The binder covered a mostly helical face of a bacteriocin immunity protein from Lactiplantibacillus, where aromatic and aliphatic side chains lay beside a group of basic residues. The starting design was a minibinder of 82 residues. All structures, and all gains, losses and ties described here, were computed rather than measured.

Target sequence: MNKNDKAKRLMQQIDVAYNDPEVKQDAQVRADLLRYAMELDKNGNYLLIATKVNGMAMRVMRDHMHQPLQAINTLYTQTARTSEYYWGVAAASIFSGLW

Starting binder sequence: VTFKEQLEFAKKMLEGKIDFSNASPKEKELMAAFAEDLDEILDENSENYKFLKKYFSKSPKLEKGFDRIIEALRKAEEEEEE

The predicted pose of the binder on its target:
Amino acid sequence: MNKNDKAKRLMQQIDVAYNDPEVKQDAQVRADLLRYAMELDKNGNYLLIATKVNGMAMRVMRDHMHQPLQAINTLYTQTARTSEYYWGVAAASIFSGLW
Amino acid sequence: VTFKEQLEFAKKMLEGKIDFSNASPKEKELMAAFAEDLDEILDENSENYKFLKKYFSKSPKLEKGFDRIIEALRKAEEEEEE
């Protein structure tokens, strides 16, 4: 799968969450999702944007433990592998420099 | 998450003290906060980049670590474009 296809998929995943009826009731989450979509559209950087989305989703899941936003739980799962890869690159660069 | 906490986390990260595969809930929160600024941190013309570069320049080891992580992340982003 090439970068354009990955960015398209991520945009679709963000769009689904943005239009979710429960998410629409949370202005801050909607604002964050819109910002990520705009950044992704501008630069195509799916690695960084997926990592940002995953981090936001994690914080929202913690903040909404009483009333879970299922669309955000889904988005967290959808972005987890990409986020782990991006942080893995960071970790590898640090270990290489230490030796 | 305060600015001071983010700086201390960044220093620990560059020192190799953070295990990303087993990050605590607090460390994951710090990682998420750090990620929000990464596009600026990766941009050498930004105030965030300039501040961190100056902050870590007091230690050659930390400065080299900062430069290495920036280059590695930029390279990963470029490879995915190809």
């Amino acid at each position: 799968m090439n970068k354009n296809d990955k960015a398209k998929r991520l945009m679709q995943q963000i769009d689904v969450a943005y239009n979710d009826p429960e998410v629409k009731q949370d202005a801050q989450v909607r604002a964050d999702l819109l910002r990520y979509a705009m950044e992704l559209d501008k630069n195509g950087n799916y690695l960084l944007i997926a990592t940002k989305v995953n981090g936001m989703a994690m914080r929202v899941m913690r903040d909404h433990m009483h009333q879970p936003l299922q669309a955000i739980n889904t988005l967290y799962t959808q972005t987890a592998r990409t986020s782990e890869y991006y942080w893995g690159v960071a970790a590898a660069s640090i270990f290489s420099g230490l030796w | 998450v305060t600015f001071k906490e983010q700086l201390e986390f960044a220093k620990k990260m560059l020192e190799g003290k953070i295990d990303f595969s087993n990050a605590s809930p607090k460390e994951k929160e710090l990682m998420a906060a750090f990620a929000e600024d990464l596009d600026e941190i990766l941009d050498e013309n930004s105030e965030n980049y300039k501040f961190l570069k100056k902050y870590f320049s007091k230690s050659p080891k930390l400065e080299k670590g900062f430069d290495r992580i920036i280059e590695a992340l930029r390279k990963a982003e470029e490879e995915e474009e190809e």

The binder's second helix ran past the target's Leu48, Gly55, Met58 and Trp87, forming salt bridges with Arg35, Lys52, Arg59 and Arg62. Its fourth helix followed the target from Tyr86 to Gly97 and ended near Lys3 and Asn45. Each mutant was made from the best design so far and compared with it.

The first mutant combined A32T and E36R, and predicted binding deteriorated sharply. No reliable complex emerged. The binder's Ala32 had lain against the target's Gly55, where a branched threonine may not fit, while Glu36 had paired with the target's Arg35 and Arg59, which would probably repel an arginine.

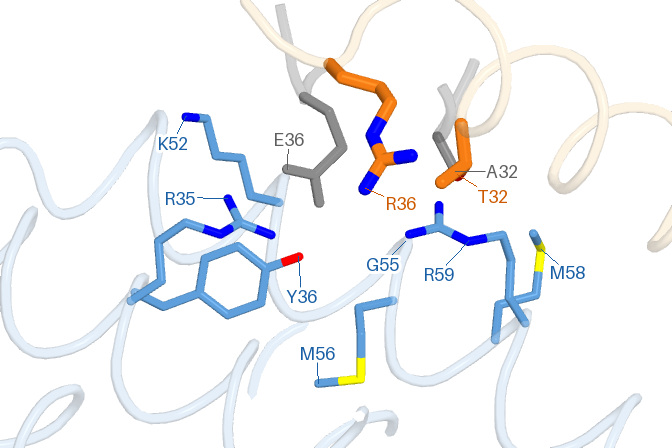
A32T and E36R laid onto the earlier pose near the target's Arg35, Gly55 and Arg59, with old side chains gray, new ones orange and target residues blue. Only one of the repeated predictions is pictured each time, with dashes for its possible hydrogen bonds; some don't hold up in repeat predictions, and the text doesn't count them.

For K28N with A76R, computed binding moved steeply downward, and the binder could not be placed with confidence. Its Lys28 had rested on the target's Met58, and its Ala76 on Val89. Asparagine offers less nonpolar reach than lysine, and arginine may have crowded a spot that alanine had filled.

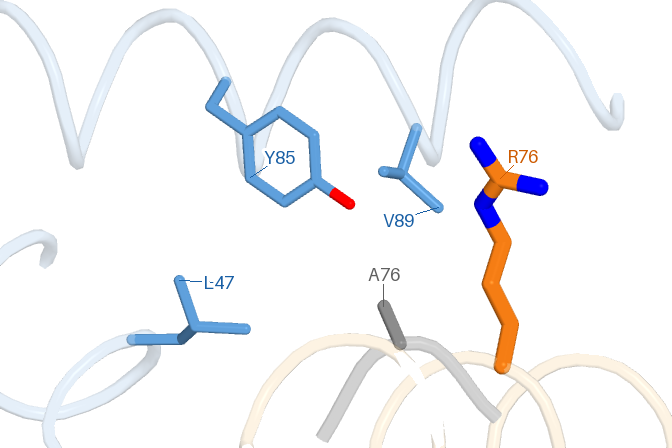
A76R laid onto the earlier pose beside the target's Leu47, Tyr85 and Val89.

In silico, the affinity of the L73Q and E77Y mutant declined greatly, again without a dependable structure. The binder's Leu73 had covered the target's Tyr86, Val89 and Ala90, a largely nonpolar patch that presumably suited glutamine poorly. The tyrosine removed a glutamate that had hydrogen bonded to the target's Asn45 and Tyr86.

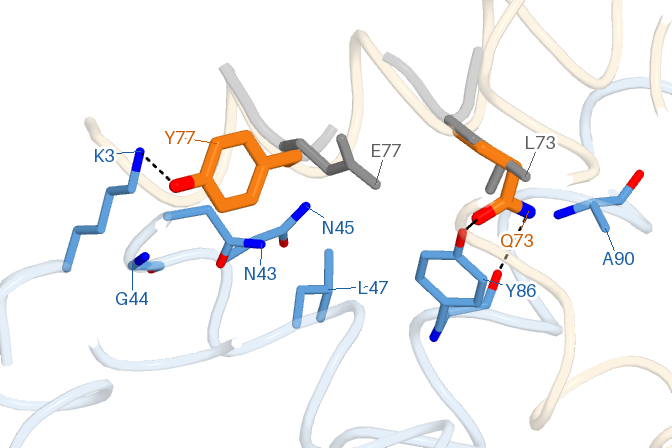
L73Q and E77Y near the target's Asn45, Leu47, Tyr86 and Ala90.

Once R68Y and A72I were made, the binder was expected to grip far more loosely, and its position became uncertain. Its Arg68 had donated a hydrogen bond to the backbone of the target's Ser93, while Ala72 had only grazed Val89 and Ser93. Both replacements were stiff, bulky residues that may have held the helices apart.

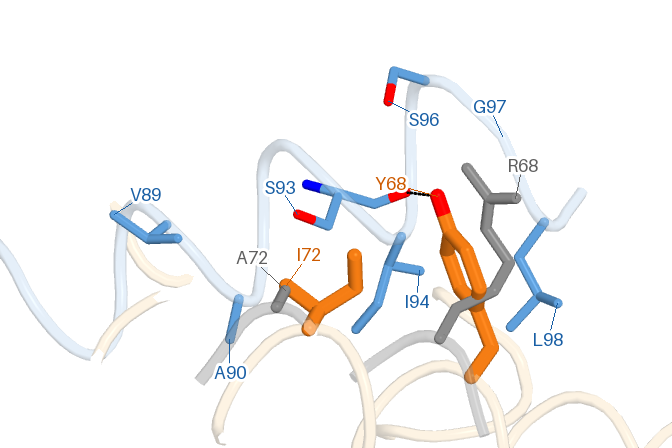
R68Y and A72I beside the target's Val89, Ser93, Ser96 and Gly97.

Against the same baseline, A32G with A76G lowered predicted affinity considerably. The binder's position 32 nearly lost touch with the target's Gly55, and position 76 left Val89. Its Glu36 also slipped from the target's Arg35 and Tyr36 toward Gly55 and Met56. Glycine removes packing surface and tends to destabilize helices, either of which could explain the loss.

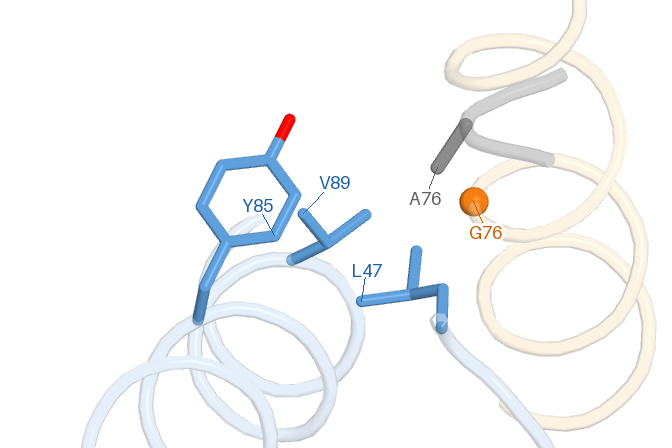
A76G near the target's Leu47, Tyr85 and Val89.

Within the binder, M13I and F34Y decreased modelled affinity by a wide margin, leaving no trustworthy arrangement. Met13 had reached the target's Ile94, and Phe34 its Trp87. Isoleucine is shorter and less adaptable than methionine, and the added hydroxyl of tyrosine may have lacked a partner.

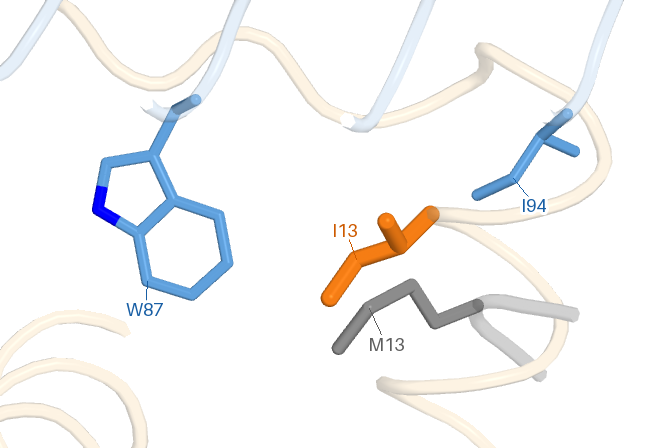
M13I laid onto the earlier pose beside the target's Trp87 and Ile94.

With A35N and L73W, predicted binding improved. The binder's Ala35 had made only glancing contacts, whereas Asn35 lay against the target's Thr51 and hydrogen bonded to Asn54, Ser83 and Trp87. The binder's Trp73 kept the leucine's partners, reached the target's Trp87 and hydrogen bonded to the backbone of Tyr86. Both side chains appeared to fill space while satisfying polar groups, although the binder's Glu36 lost the target's Arg35 and Tyr36. This mutant became the best design so far.

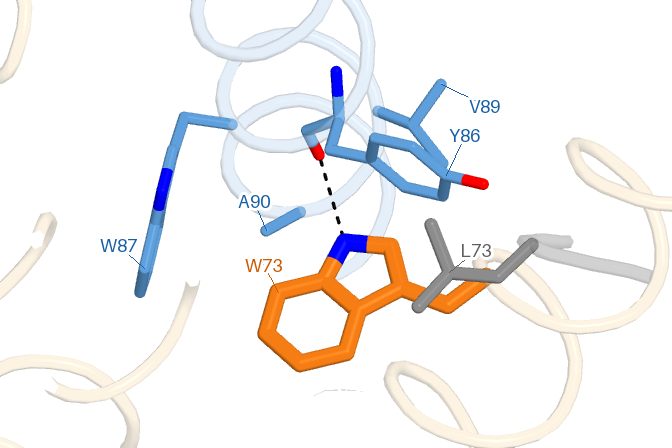
L73W among the target's Tyr86, Trp87, Val89 and Ala90.

The pair N35F and E79Y sent computed binding far downward, and no convincing complex was found. Phenylalanine could not reproduce the hydrogen bonds of the binder's Asn35 and was probably too large for the site. The binder's Glu79 had made no consistent contact, which pointed toward position 35.

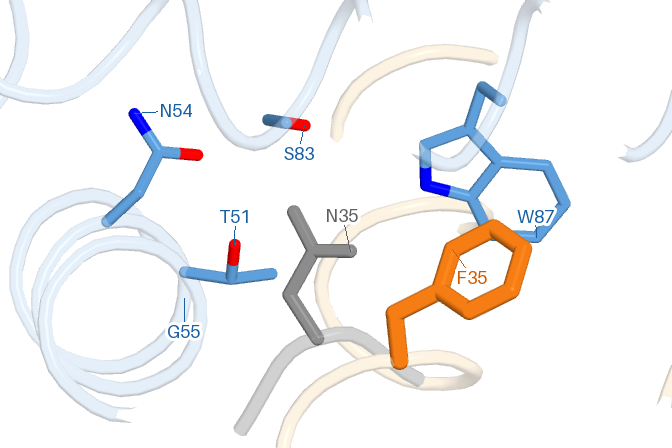
N35F laid onto the earlier pose among the target's Thr51, Asn54, Ser83 and Trp87.

The modelled affinity of the A32R and E82D mutant declined steeply, with the binding mode unresolved. The binder's Ala32 had fitted against the target's Gly55 and Met58, apparently leaving little room for arginine. The shortening of its terminal Glu82, which merely brushed the target's Lys3, seemed a less likely cause.

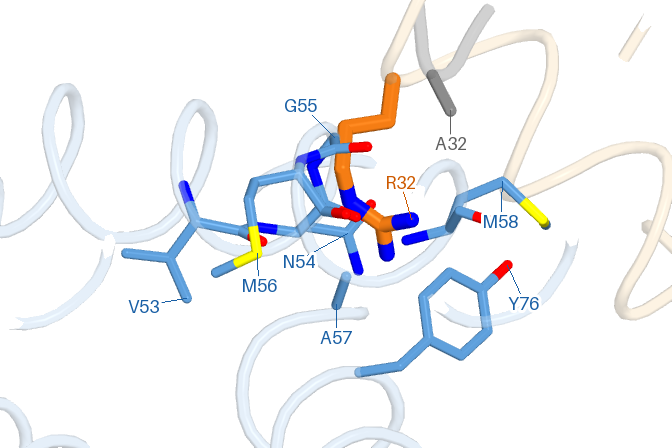
A32R laid onto the earlier pose near the target's Asn54, Gly55 and Met58.

Once L14Q and E77L were introduced, the predicted grip was much looser and no placement was credible. In the best design so far, the binder's Leu14 only skimmed the target's Ile94, and Glu77 only skimmed Leu48 and Tyr86. Such faint contacts did not explain the result, although glutamine might have disturbed the binder's own packing.

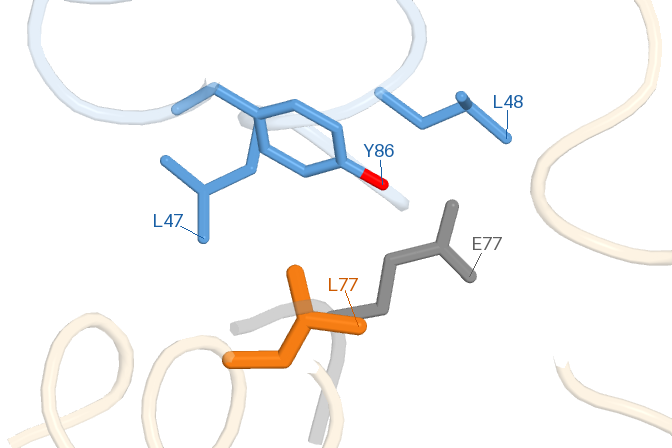
E77L near the target's Leu47, Leu48 and Tyr86.

Relative to the best design so far, N35A with R68K lowered expected affinity greatly. The binder's restored Ala35 gave up the hydrogen bonds to the target's Asn54, Ser83 and Trp87, and its Phe9 and Met13 also withdrew from Trp87. The binder's Lys68 stayed in contact with the target's Ser93 and Gly97, so losing the asparagine seemed the likelier cause.

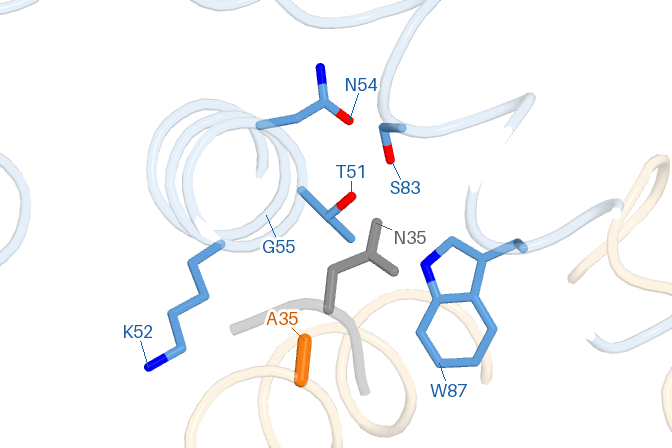
N35A among the target's Thr51, Asn54, Ser83 and Trp87.

Together, E77L and E81A increased the binder's predicted affinity. Leu77 settled against the target's Leu47 and Leu48, plausibly a better match than glutamate, and made a backbone hydrogen bond to Asn45. The binder's Ala81 touched the target only lightly, while its Glu82 gained a backbone hydrogen bond to the target's Lys3. Both substitutions were carried forward. The earlier loss with E77L now seemed attributable to L14Q, unless E81A was needed alongside it.

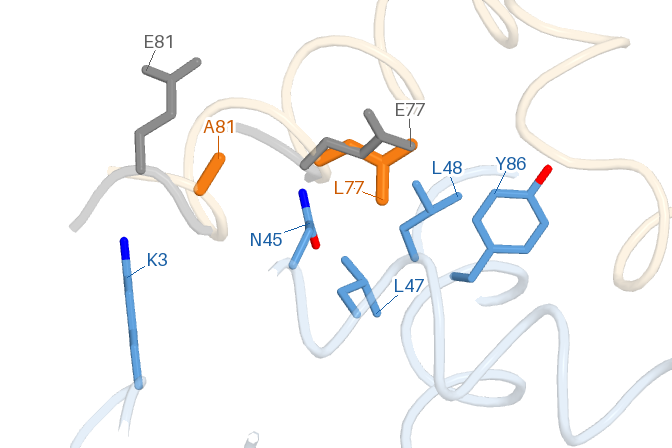
E77L and E81A near the target's Lys3, Asn45, Leu47 and Leu48.

With M13F and E80A, predicted binding held about steady. The binder's Phe13 added the target's Ala90 and Ala91 to the methionine's partners, Trp87 and Ile94. Its Ala80 kept the target's Leu47 but lost the glutamate's contacts with Lys3, Asn45 and Tyr46. The substitutions may have offset each other or both been neutral, and the mutant was not retained.

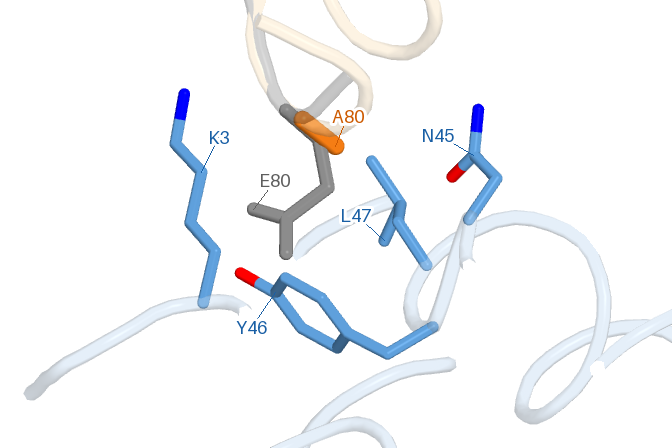
E80A near the target's Lys3, Asn45, Tyr46 and Leu47.

For W73M with E80A, the direction of computed binding was downward. The binder's Met73 still met the target's Tyr86 and Ala90 but no longer Trp87 or Val89, and Ala80 again kept only Leu47. Since E80A had just appeared in a neutral pair, losing the broad indole ring was the more plausible explanation.

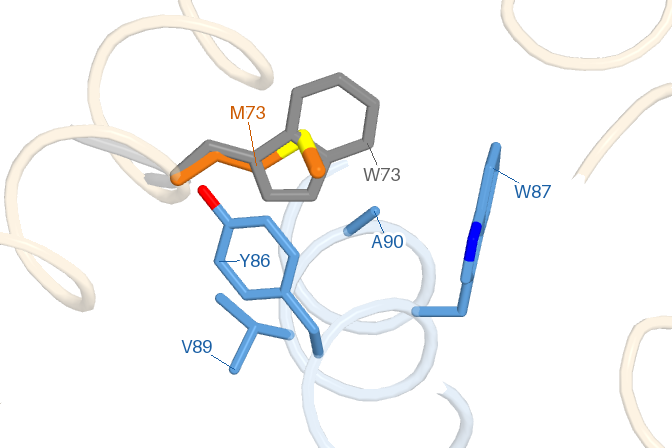
W73M beside the target's Tyr86, Trp87, Val89 and Ala90.

In silico, the affinity of the I69V and E80A mutant improved. The binder's Val69 touched the target's Ala90 and Ile94 as isoleucine had, and Ala80 rested on Leu47. Elsewhere, the binder's Leu38 gained the target's Lys52, its Ala76 gained Val89, and its Asp39 moved away from the target's like-charged Glu39. Smaller side chains may have let the helices settle differently, but neither substitution could be credited alone. This became the best design so far.

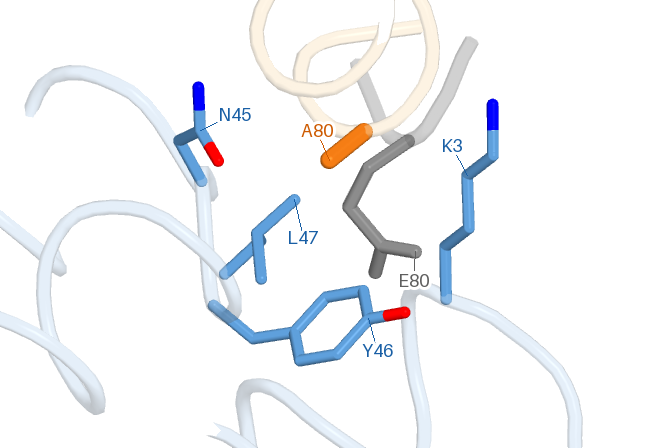
E80A beside the target's Lys3, Asn45, Tyr46 and Leu47.

Once M13V and L77Y were made, the binder was predicted to hold the target far more loosely. Val13 kept the target's Trp87 but fell short of Ile94. The binder's Tyr77 added contact with the target's Tyr86 and a hydrogen bond to Thr51, yet the recently gained contacts with the target's Lys52 and Val89 disappeared. The larger ring may have displaced the binder.

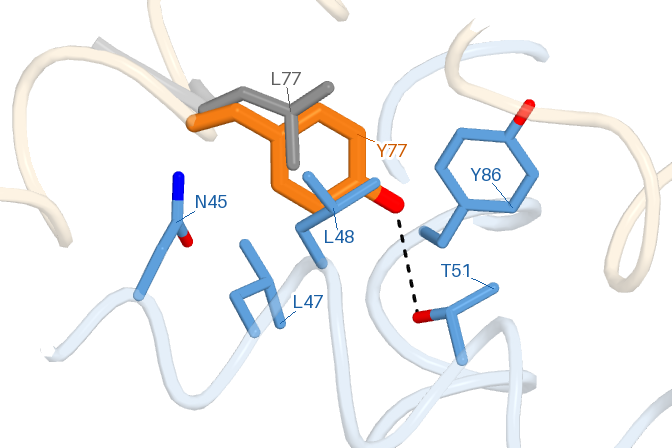
L77Y among the target's Leu47, Leu48, Thr51 and Tyr86.

Taking the best design so far as baseline, R68M with L77I kept modelled affinity about level. The binder's Met68 lay against the target's Gly97 and had a backbone hydrogen bond with Ser93, while Ile77 reproduced the leucine's contacts. This suggested that position 68 did not require a charge and that position 77 accepted either aliphatic residue. Neither substitution was kept.

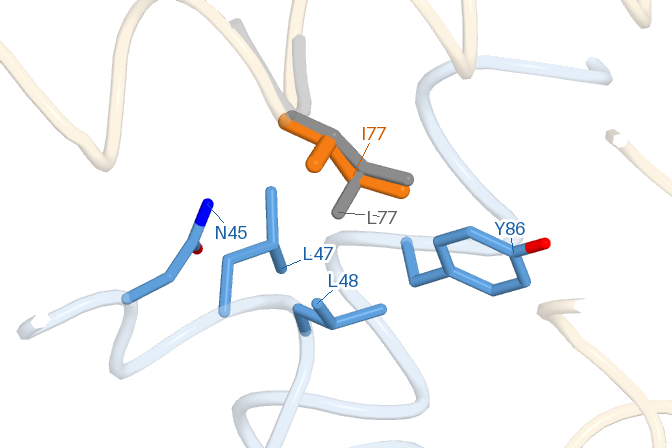
L77I near the target's Asn45, Leu47, Leu48 and Tyr86.

The substitutions K11A and M31H decreased computed affinity substantially. The binder's position 11 had no lasting target contact before or after. Its His31 stayed against the target's Trp87 and added a hydrogen bond, but the binder's Phe9, Met13 and Phe20 lost their contacts with the target's Trp87, Ile94 and Ala91, respectively. A polar ring may have disrupted this hydrophobic cluster.

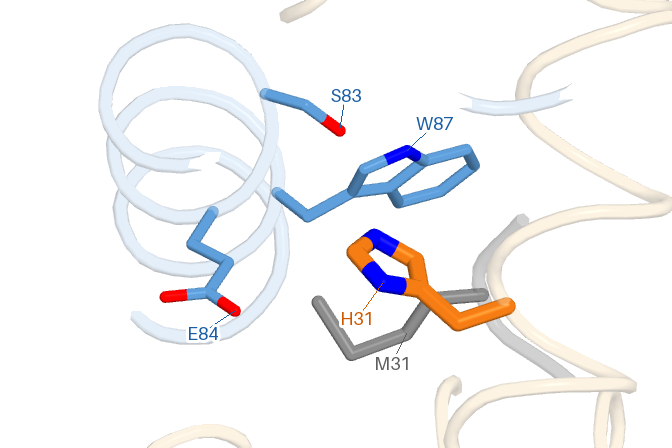
M31H near the target's Ser83, Glu84 and Trp87.

The best design overall carried A35N, I69V, L73W, E77L, E80A and E81A. It was predicted to bind far better than the starting design, with a confidently modelled interface.

Final binder sequence: VTFKEQLEFAKKMLEGKIDFSNASPKEKELMAAFNEDLDEILDENSENYKFLKKYFSKSPKLEKGFDRVIEAWRKALEEAAE

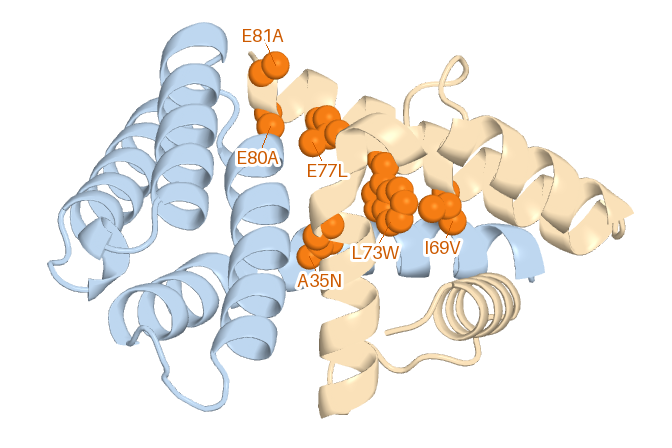
The whole final complex, with the target pale blue, the binder pale orange and side chains that differ from the start as orange spheres.

The predictions favored a binder that enclosed the target's Trp87 with Phe9, Met13, Phe20, Met31, Phe34 and Trp73, and that used Asn35 to hydrogen bond to the target's Asn54, Ser83 and Trp87. They favored a long hydrophobic side chain at binder position 13, leucine or isoleucine at 77 against the target's Leu47 and Leu48, and valine at 69 together with alanine at 80. Alanine suited the close approaches at binder positions 32 and 76, and arginine or methionine served at 68. The binder's Glu29, Glu36 and Asp39 complemented the target's Arg62, Arg59 and Lys52.

Because substitutions came in pairs, the features to avoid were inferred less securely. The predictions disfavored glycine or larger residues at binder positions 32 and 76, short branched residues at 13, polar residues at 14 and 31, and a positive charge at 36. They also weighed against tyrosine at 68 or 77, and against giving up either Asn35 or Trp73.